User: The target is a DUF3304 domain-containing protein from Pseudomonadota: MKRSFKGNACSQVLRLLLGVGSVLMITACQSPSKMLGAPVTGYNHTSAAINRFTVNGAGGPNLGPHQGGGKQVCCGLVPREWVPGLRAIVEWEKDPDPGGYIKRDQYGQLDTEDYKRHAANYSHHKVTVEIPRYAVAGSLKVHFLPCDQVHVSVDNIKPGSPGYPYNYPMNMEGPKVCVL

The starting design is a 65-residue minibinder: MLDIYDDGWYRLSVFVRNGRLYLYDYQDDVTYRIRRAYIDDDGYVVLYYYRYDQGQREFVRFYYD

Computed backbone of the complex, before any changes:
């Protein structure tokens, strides 16, 4: 039987005990969780709508044009501590004409065939972006920008506050179309 | 109605009807029933509702002064 504890954390407990000796002492060593559950929210800086999105597989709320920060979905997973090369895979469905007229039936519901015509213009997107360094993890924030660009932050700092890694207009106004 | 979020382009309000709490989304013109409400350790109000069209639970968190 070894007389000393070695190695990382709790795995060394198993090495120490040879006889059965009910292992009542096994769980004394527990590290803080390396991953945190982060509420997911979005900020839409475009004139399109975001019907749905995910970030690293975690769902976010829908976003209308120039809208964000209100609704959240729990939760995505983020590291407690930022690491170099931390990235997010963002996938979304875009409605390029969210203000477009859609016929309604006699009950006030969207006409099914006219909705299909409208929805035929939806597009689907997937990008991978880096997550900038954060000192303290907060909510997982996804920014949708013109030209199908995306930025992501995990910092506990609110958009528009000093120290936030990005600088956007507070009203989320951007051009209605992508200008190349 | 109490506005809990208003950025000029998007607006969320809460209201009471028949002793029940509801969230109204002005953009989608949809009302959600609040299923859970509490005040967290930092004094923020947290309201949860279910979105059947998305198959997910959503929430809003705000400070009521």
């Amino acid at each position: 039987m070894k007389r000393s504890f070695k190695g990382n954390a709790c795995s060394q407990v198993l090495r120490l005990l040879l006889g059965v000796g009910s292992v009542l002492m096994i769980t004394a060593c527990q590290s803080p969780s390396k991953m945190l559950g982060a509420p997911v929210t979005g900020y839409n800086h475009t004139s399109a709508a975001i019907n749905r999105f995910t970030v690293n597989g975690a769902g976010g709320p829908n976003l209308g044009p120039h809208q964000g920060g209100g609704k959240q979905v729990c939760c995505g997973l983020v590291p407690r501590e930022w690491v170099p090369g931390l990235r997010a895979i963002v996938e979304w469905e875009k409605d390029p004409d969210p203000g477009g007229y859609i016929k309604r039936d006699q009950y006030g519901q969207l006409d099914t065939e006219d909705y299909k015509r409208h929805a035929a213009n939806y597009s689907h997107h997937k990008v991978t972006v880096e997550i900038p360094r954060y000192a303290v993890a907060g909510s997982l924030k996804v920014h949708f920008l013109p030209c199908d660009q995306v930025h992501v932050s995990v910092d506990n700092i609110k958009p528009g506050s000093p120290g936030y890694p990005y600088n956007y207009p507070m009203n989320m106004e951007g051009p209605k179309v992508c200008v190349l | 109605m109490l506005d809990i979020y208003d950025d000029g382009w998007y607006r969320l309000s809460v209201f009471v009807r028949n002793g029940r709490l509801y969230l109204y989304d002005y953009q989608d013109d949809v009302t959600y029933r609040i299923r859970r409400a509490y005040i967290d350790d930092d004094g923020y109000v947290v309201l949860y509702y279910y979105r059947y069209d998305q198959g997910q639970r959503e929430f809003v968190r705000f400070y009521y002064d």

How does it sit?

Reply: All structures and binding outcomes here are computed predictions, not measurements. The binder's seventh strand lies along target Gln72 and Val73, with binder Phe59 hydrogen-bonding to Gln72 backbone to backbone. Binder Tyr10, Asp25, Arg51 and Val60 surround target Lys71, while binder Asp28 and Arg51 hydrogen-bond to target Asn62.

User: Should p.Arg61Glu in the binder make it bind worse?

Reply: Yes, far worse in the prediction. Arg61, in strand seven, only grazes target Gln72, yet the variant has no reliable placement. The charge reversal may matter, but that slight contact explains little.

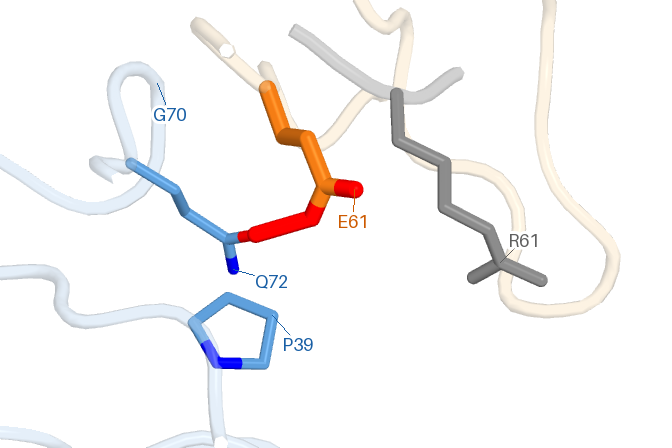
The p.Arg61Glu edit near target Pro39, Gly70 and Gln72, with the old side chain gray, the new one orange and target residues blue. In every panel, a dashed line is a polar contact in that particular model; the text counts only contacts that most of the models share.

User: Is p.Tyr63Glu predicted to bind more strongly?

Reply: No, it appears weaker. This loop tyrosine has no consistent target contact, so the interface does not explain why the variant's pose becomes uncertain.

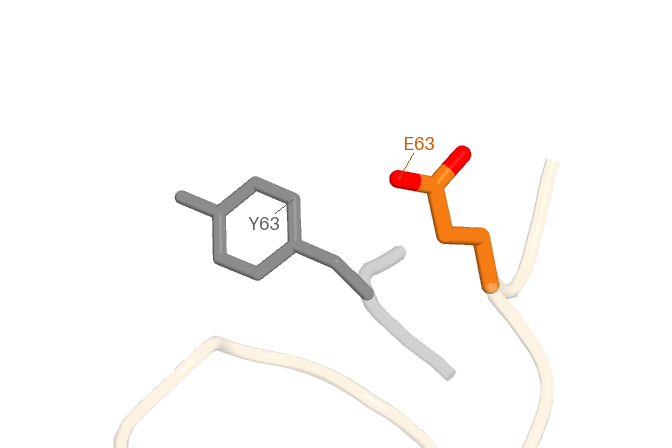
The p.Tyr63Glu edit, with no target residue close enough to draw.

User: Assume p.Glu58Ala were introduced. Is binding predicted to drop?

Reply: Yes, sharply. Glu58, in strand seven, rests against target Pro61 and Val73. Alanine is probably too short to cover these nonpolar side chains, and no dependable pose emerges.

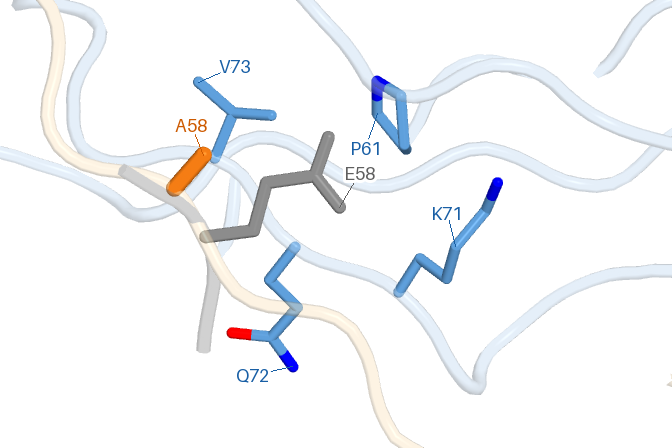
The p.Glu58Ala edit beside target Pro61, Lys71, Gln72 and Val73.

User: Quick check on p.Gln56Leu: gain, loss or wash?

Reply: A predicted loss. Gln56, in the same strand, touches target Val73 and hydrogen-bonds to the backbone of target Gly60. Leucine cannot make that bond, which may be why its docking is uncertain.

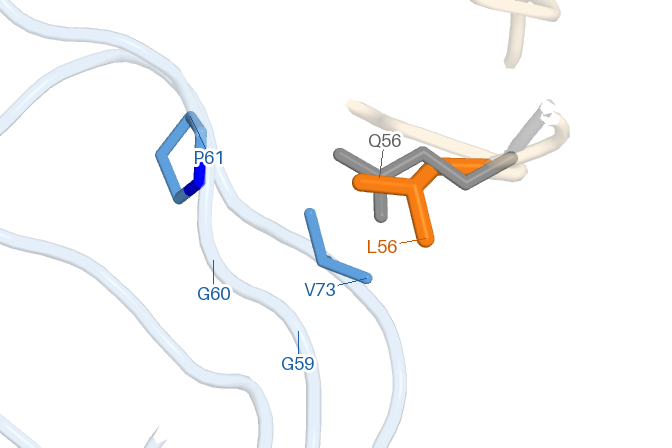
The p.Gln56Leu edit beside target Gly60, Pro61 and Val73.

User: Would p.Leu23Phe bind worse than the best design so far, still the starting one?

Reply: No, it is predicted to bind better, and it carries forward. Neither side chain at this third-strand position steadily touches the target, but the pose shifts. Binder Asp7 gains a salt bridge to target Lys158, and binder Trp9 meets target Tyr43 and hydrogen-bonds to the Pro159 backbone. Binder Tyr10 loses its contact with target Gln67 and its hydrogen bond to Lys71, and binder Gln27 leaves target Gly64. The larger ring presumably acts indirectly, through the binder's own packing.

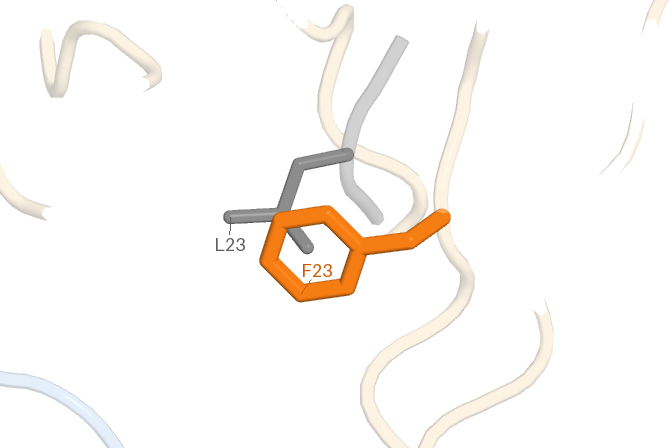
The p.Leu23Phe edit, with no target residue within drawing range.

User: Does adding p.Val60Ile strengthen predicted binding?

Reply: No, it appears much weaker, with no trustworthy pose. Val60, in strand seven, sits against target Lys71. The space there may be too tight for an extra carbon.

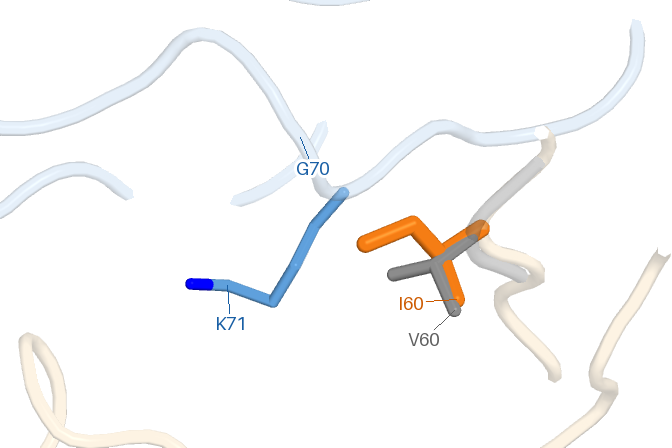
The p.Val60Ile variant laid onto the earlier pose, near target Gly70 and Lys71.

User: Suppose we make p.Tyr5Glu. Does predicted binding fall?

Reply: Yes, steeply. Tyr5, in the first strand, now just brushes target Lys158. Glutamate might seem a good partner for lysine, but the variant finds no settled placement. Perhaps the ring supports the binder's sheet.

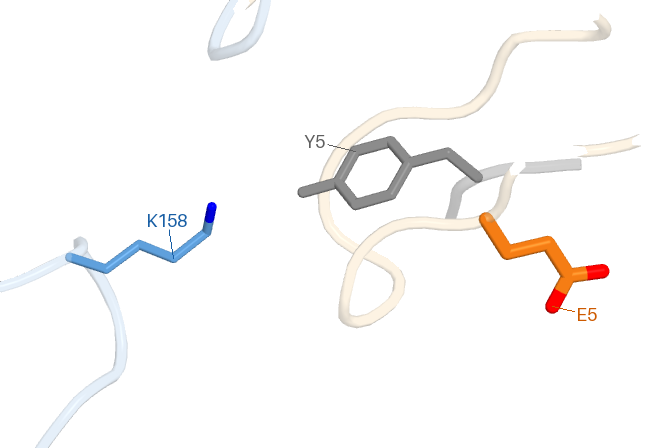
The p.Tyr5Glu variant laid onto the earlier pose, near target Lys158.

User: And p.Gln27Asp: gain, loss or wash?

Reply: A large predicted loss. In the shifted pose, the loop residue Gln27 lies against target Gln67 and Gly68 and hydrogen-bonds to both. Aspartate is shorter and lacks a side-chain donor, which may explain why no convincing complex forms.

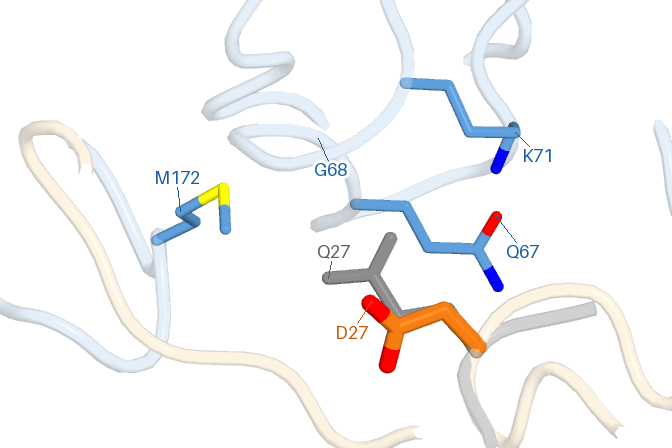
The p.Gln27Asp variant laid onto the earlier pose, near target Gln67, Gly68, Lys71 and Met172.

User: Should p.Gln56Tyr bind worse than the best design so far?

Reply: Yes, it is expected to be far worse, with no reliable pose to show Gln56's bond to the target Gly60 backbone surviving. Together with leucine, this suggests the site wants a slender, flexible amide.

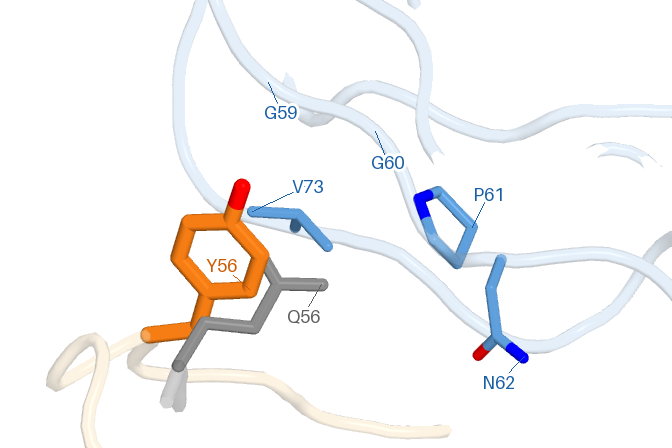
The p.Gln56Tyr edit beside target Gly60, Pro61, Asn62 and Val73.

User: Is p.Glu58Ser predicted to bind more tightly?

Reply: No, much more weakly, and its placement is doubtful. Serine is polar but, like alanine, short, so glutamate's reach across target Pro61 and Val73 may be what counts, although both edits also remove its charge.

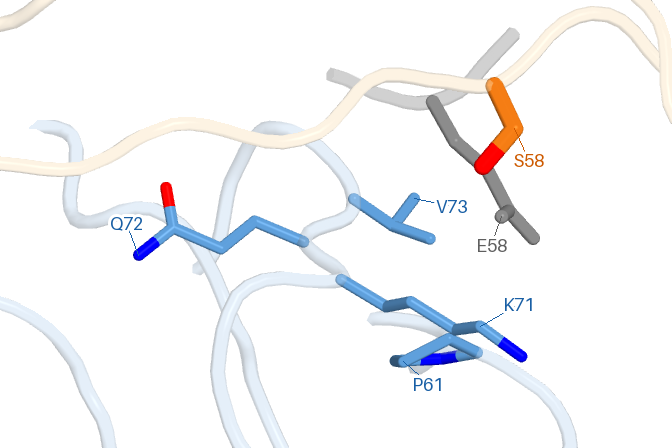
The p.Glu58Ser edit beside target Pro61, Lys71, Gln72 and Val73.

User: With p.Asp7Ser, is binding predicted to drop?

Reply: Yes, heavily, leaving the pose unresolved. Serine cannot keep this loop aspartate's salt bridge to target Lys158. That may contribute, though aspartate could also help shape the loop.

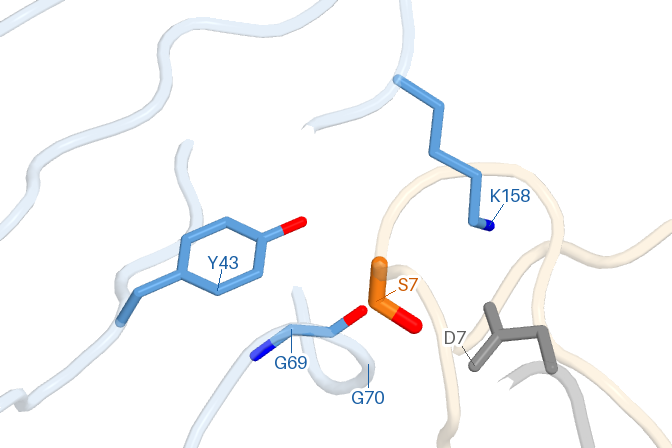
The p.Asp7Ser variant laid onto the earlier pose, near target Tyr43, Gly69, Gly70 and Lys158.

User: Is p.Arg51Asn a gain, a loss or a wash?

Reply: A large predicted gain, so it joins p.Leu23Phe in the best design so far. Arg51, in strand six, hydrogen-bonds to target Asn62 but puts a positive charge near target Lys71. Asparagine keeps the bond and probably relieves the repulsion. Binder Gln54 also regains a hydrogen bond to the backbone of the target's own Asn51.

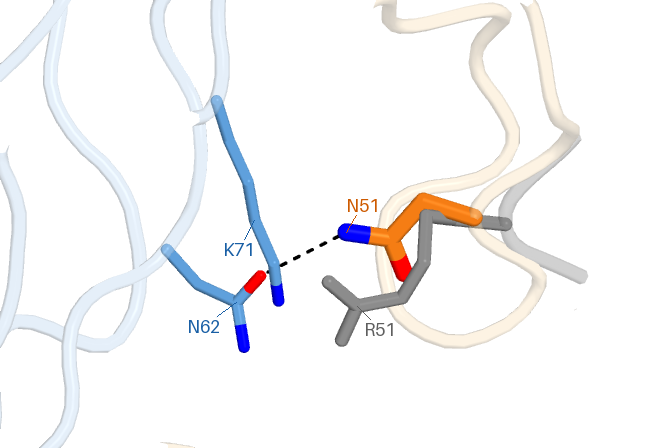
The p.Arg51Asn edit beside target Asn62 and Lys71.

User: Would p.Trp9Tyr bind worse than that design?

Reply: Yes, the prediction is worse. From its loop, Trp9 spreads over target Tyr43, Pro159, Tyr168, Pro169, Met170 and Met172, and hydrogen-bonds to the Pro159 backbone. Tyrosine touches only the stretch from Met170 to Met172, bonding to the backbone of Met170 and Asn171. Its smaller ring seems unable to span this hydrophobic patch.

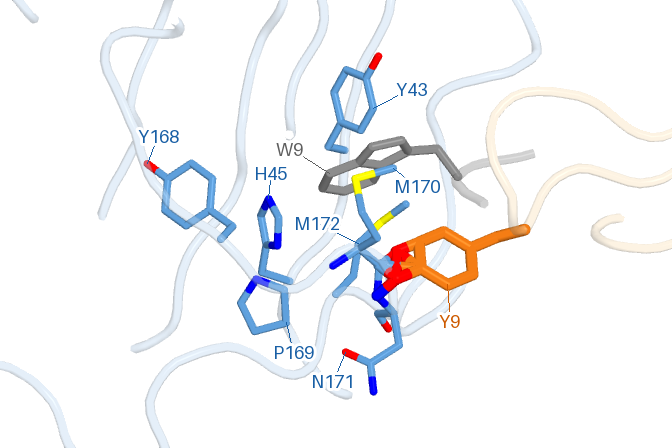
The p.Trp9Tyr edit among target Tyr43, Tyr168, Pro169, Met170, Asn171 and Met172.

User: Does p.Asp7Tyr look like a stronger binder?

Reply: No, it is predicted to be weaker. In the best design so far, Asp7 merely skims target Met170. Tyrosine settles among target Tyr43, His45, Pro159, Gly160, Tyr168, Met170 and Met172, bonding to the Tyr168 backbone, and binder Asp28 gains a bond to target Asn62. However, binder Trp9 loses its hydrogen bond to target Pro159, and binder Gln27 loses those to target Gln67 and Gly68. The new ring may compete with Trp9 for the same patch.

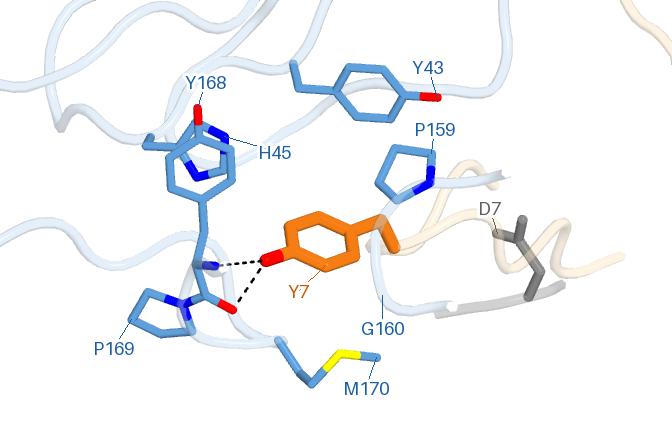
The p.Asp7Tyr edit near target Tyr43, His45, Pro159, Tyr168 and Met170, with the old binder laid onto the new pose.

User: Assume p.Gln27Asn. Does predicted binding decline?

Reply: Yes, greatly. Asparagine still touches target Gln67 but loses the Gly68 contact and the hydrogen bonds to both. Binder Trp9 and Asn51 also lose their bonds to target Pro159 and Asn62, respectively. Since aspartate fares similarly, glutamine's length appears important.

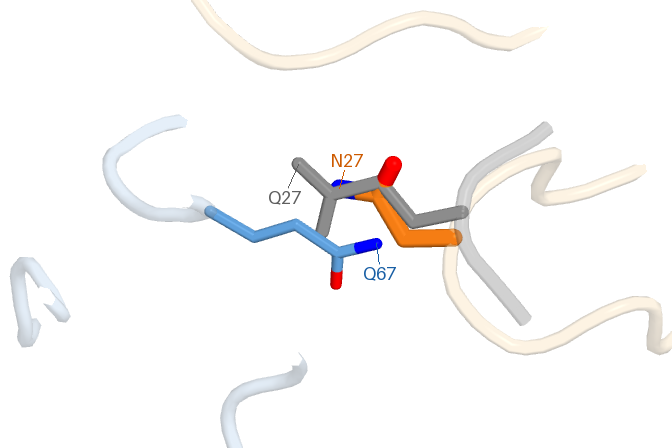
The p.Gln27Asn edit near target Gln67, with the old binder laid onto the new pose.

User: What about p.Arg57His: gain, loss or wash?

Reply: A predicted loss. Either side chain at this seventh-strand position makes only glancing contact with target Val73. Binder Asn51 loses its bond to target Asn62, so the effect may be indirect.

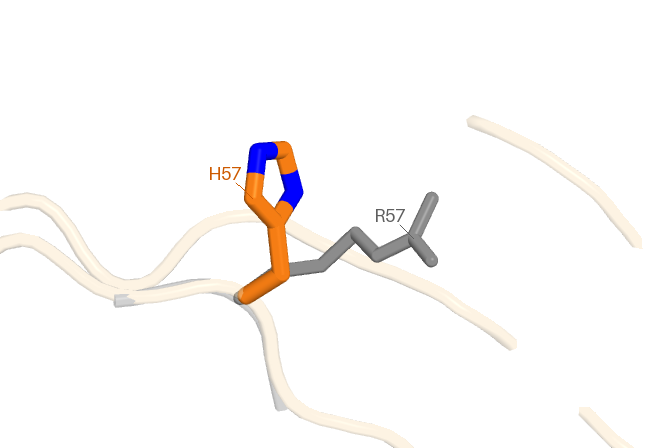
The p.Arg57His edit, with no target residue near enough to show.

User: Should p.Asp25Glu bind worse than the best design so far?

Reply: Yes, it is modelled as worse. Asp25, in strand three, forms a salt bridge with target Lys71. Glutamate holds no steady target contact, and binder Val60 loses touch with that lysine too. The longer side chain probably misplaces the charge.

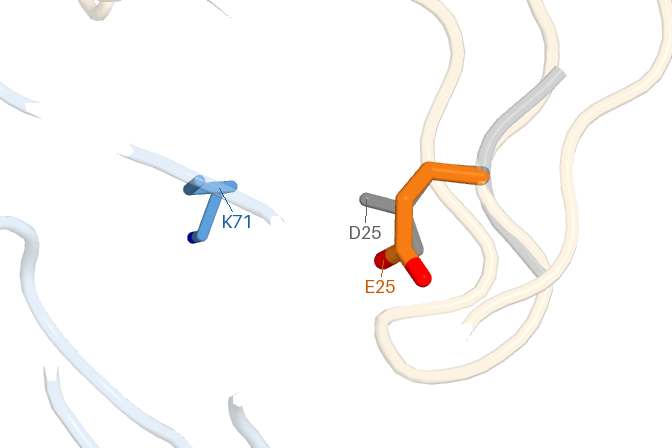
The p.Asp25Glu edit beside target Lys71.

User: Which design is best overall, and what does this target want?

Reply: The best is p.Leu23Phe + p.Arg51Asn, with a confidently modelled interface and far better predicted binding than the start: MLDIYDDGWYRLSVFVRNGRLYFYDYQDDVTYRIRRAYIDDDGYVVLYYYNYDQGQREFVRFYYD

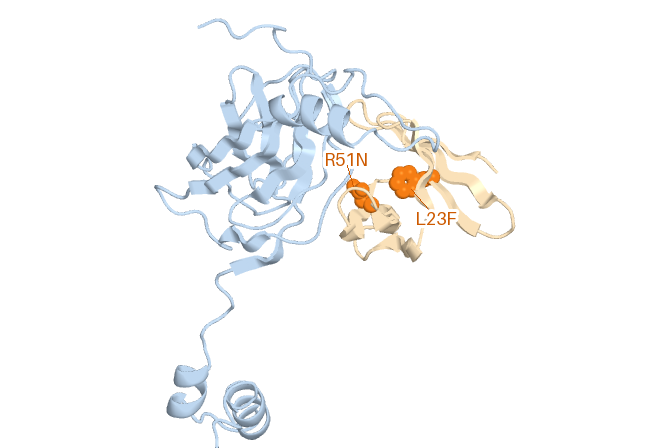
The whole final complex, with the target pale blue, the binder pale orange and the changed side chains as orange spheres.

The predictions favor surrounding target Lys71 with acidic partners and close packing. Binder Asp25 and Asp28 form salt bridges to it, Tyr32 hydrogen-bonds to it, and Tyr10, Tyr49 and Val60 lie against it. Nearby, neutral asparagine at binder position 51 suits target Asn62.

They also favor tryptophan at binder position 9 for the hydrophobic patch, glutamines at 27 and 56 to reach the target's backbone, and a long glutamate at 58 against target Val73. Binder Phe59 pairs with target Gln72, though no variant tests it. Phenylalanine at binder position 23 seems to help indirectly.

The predictions argue against positive charge beside target Lys71, shorter side chains at binder positions 27 and 58, and larger ones at 25 and 60. They also favor keeping binder Tyr5, Asp7, Arg57, Arg61 and Tyr63, since little visible contact does not make a position free to change.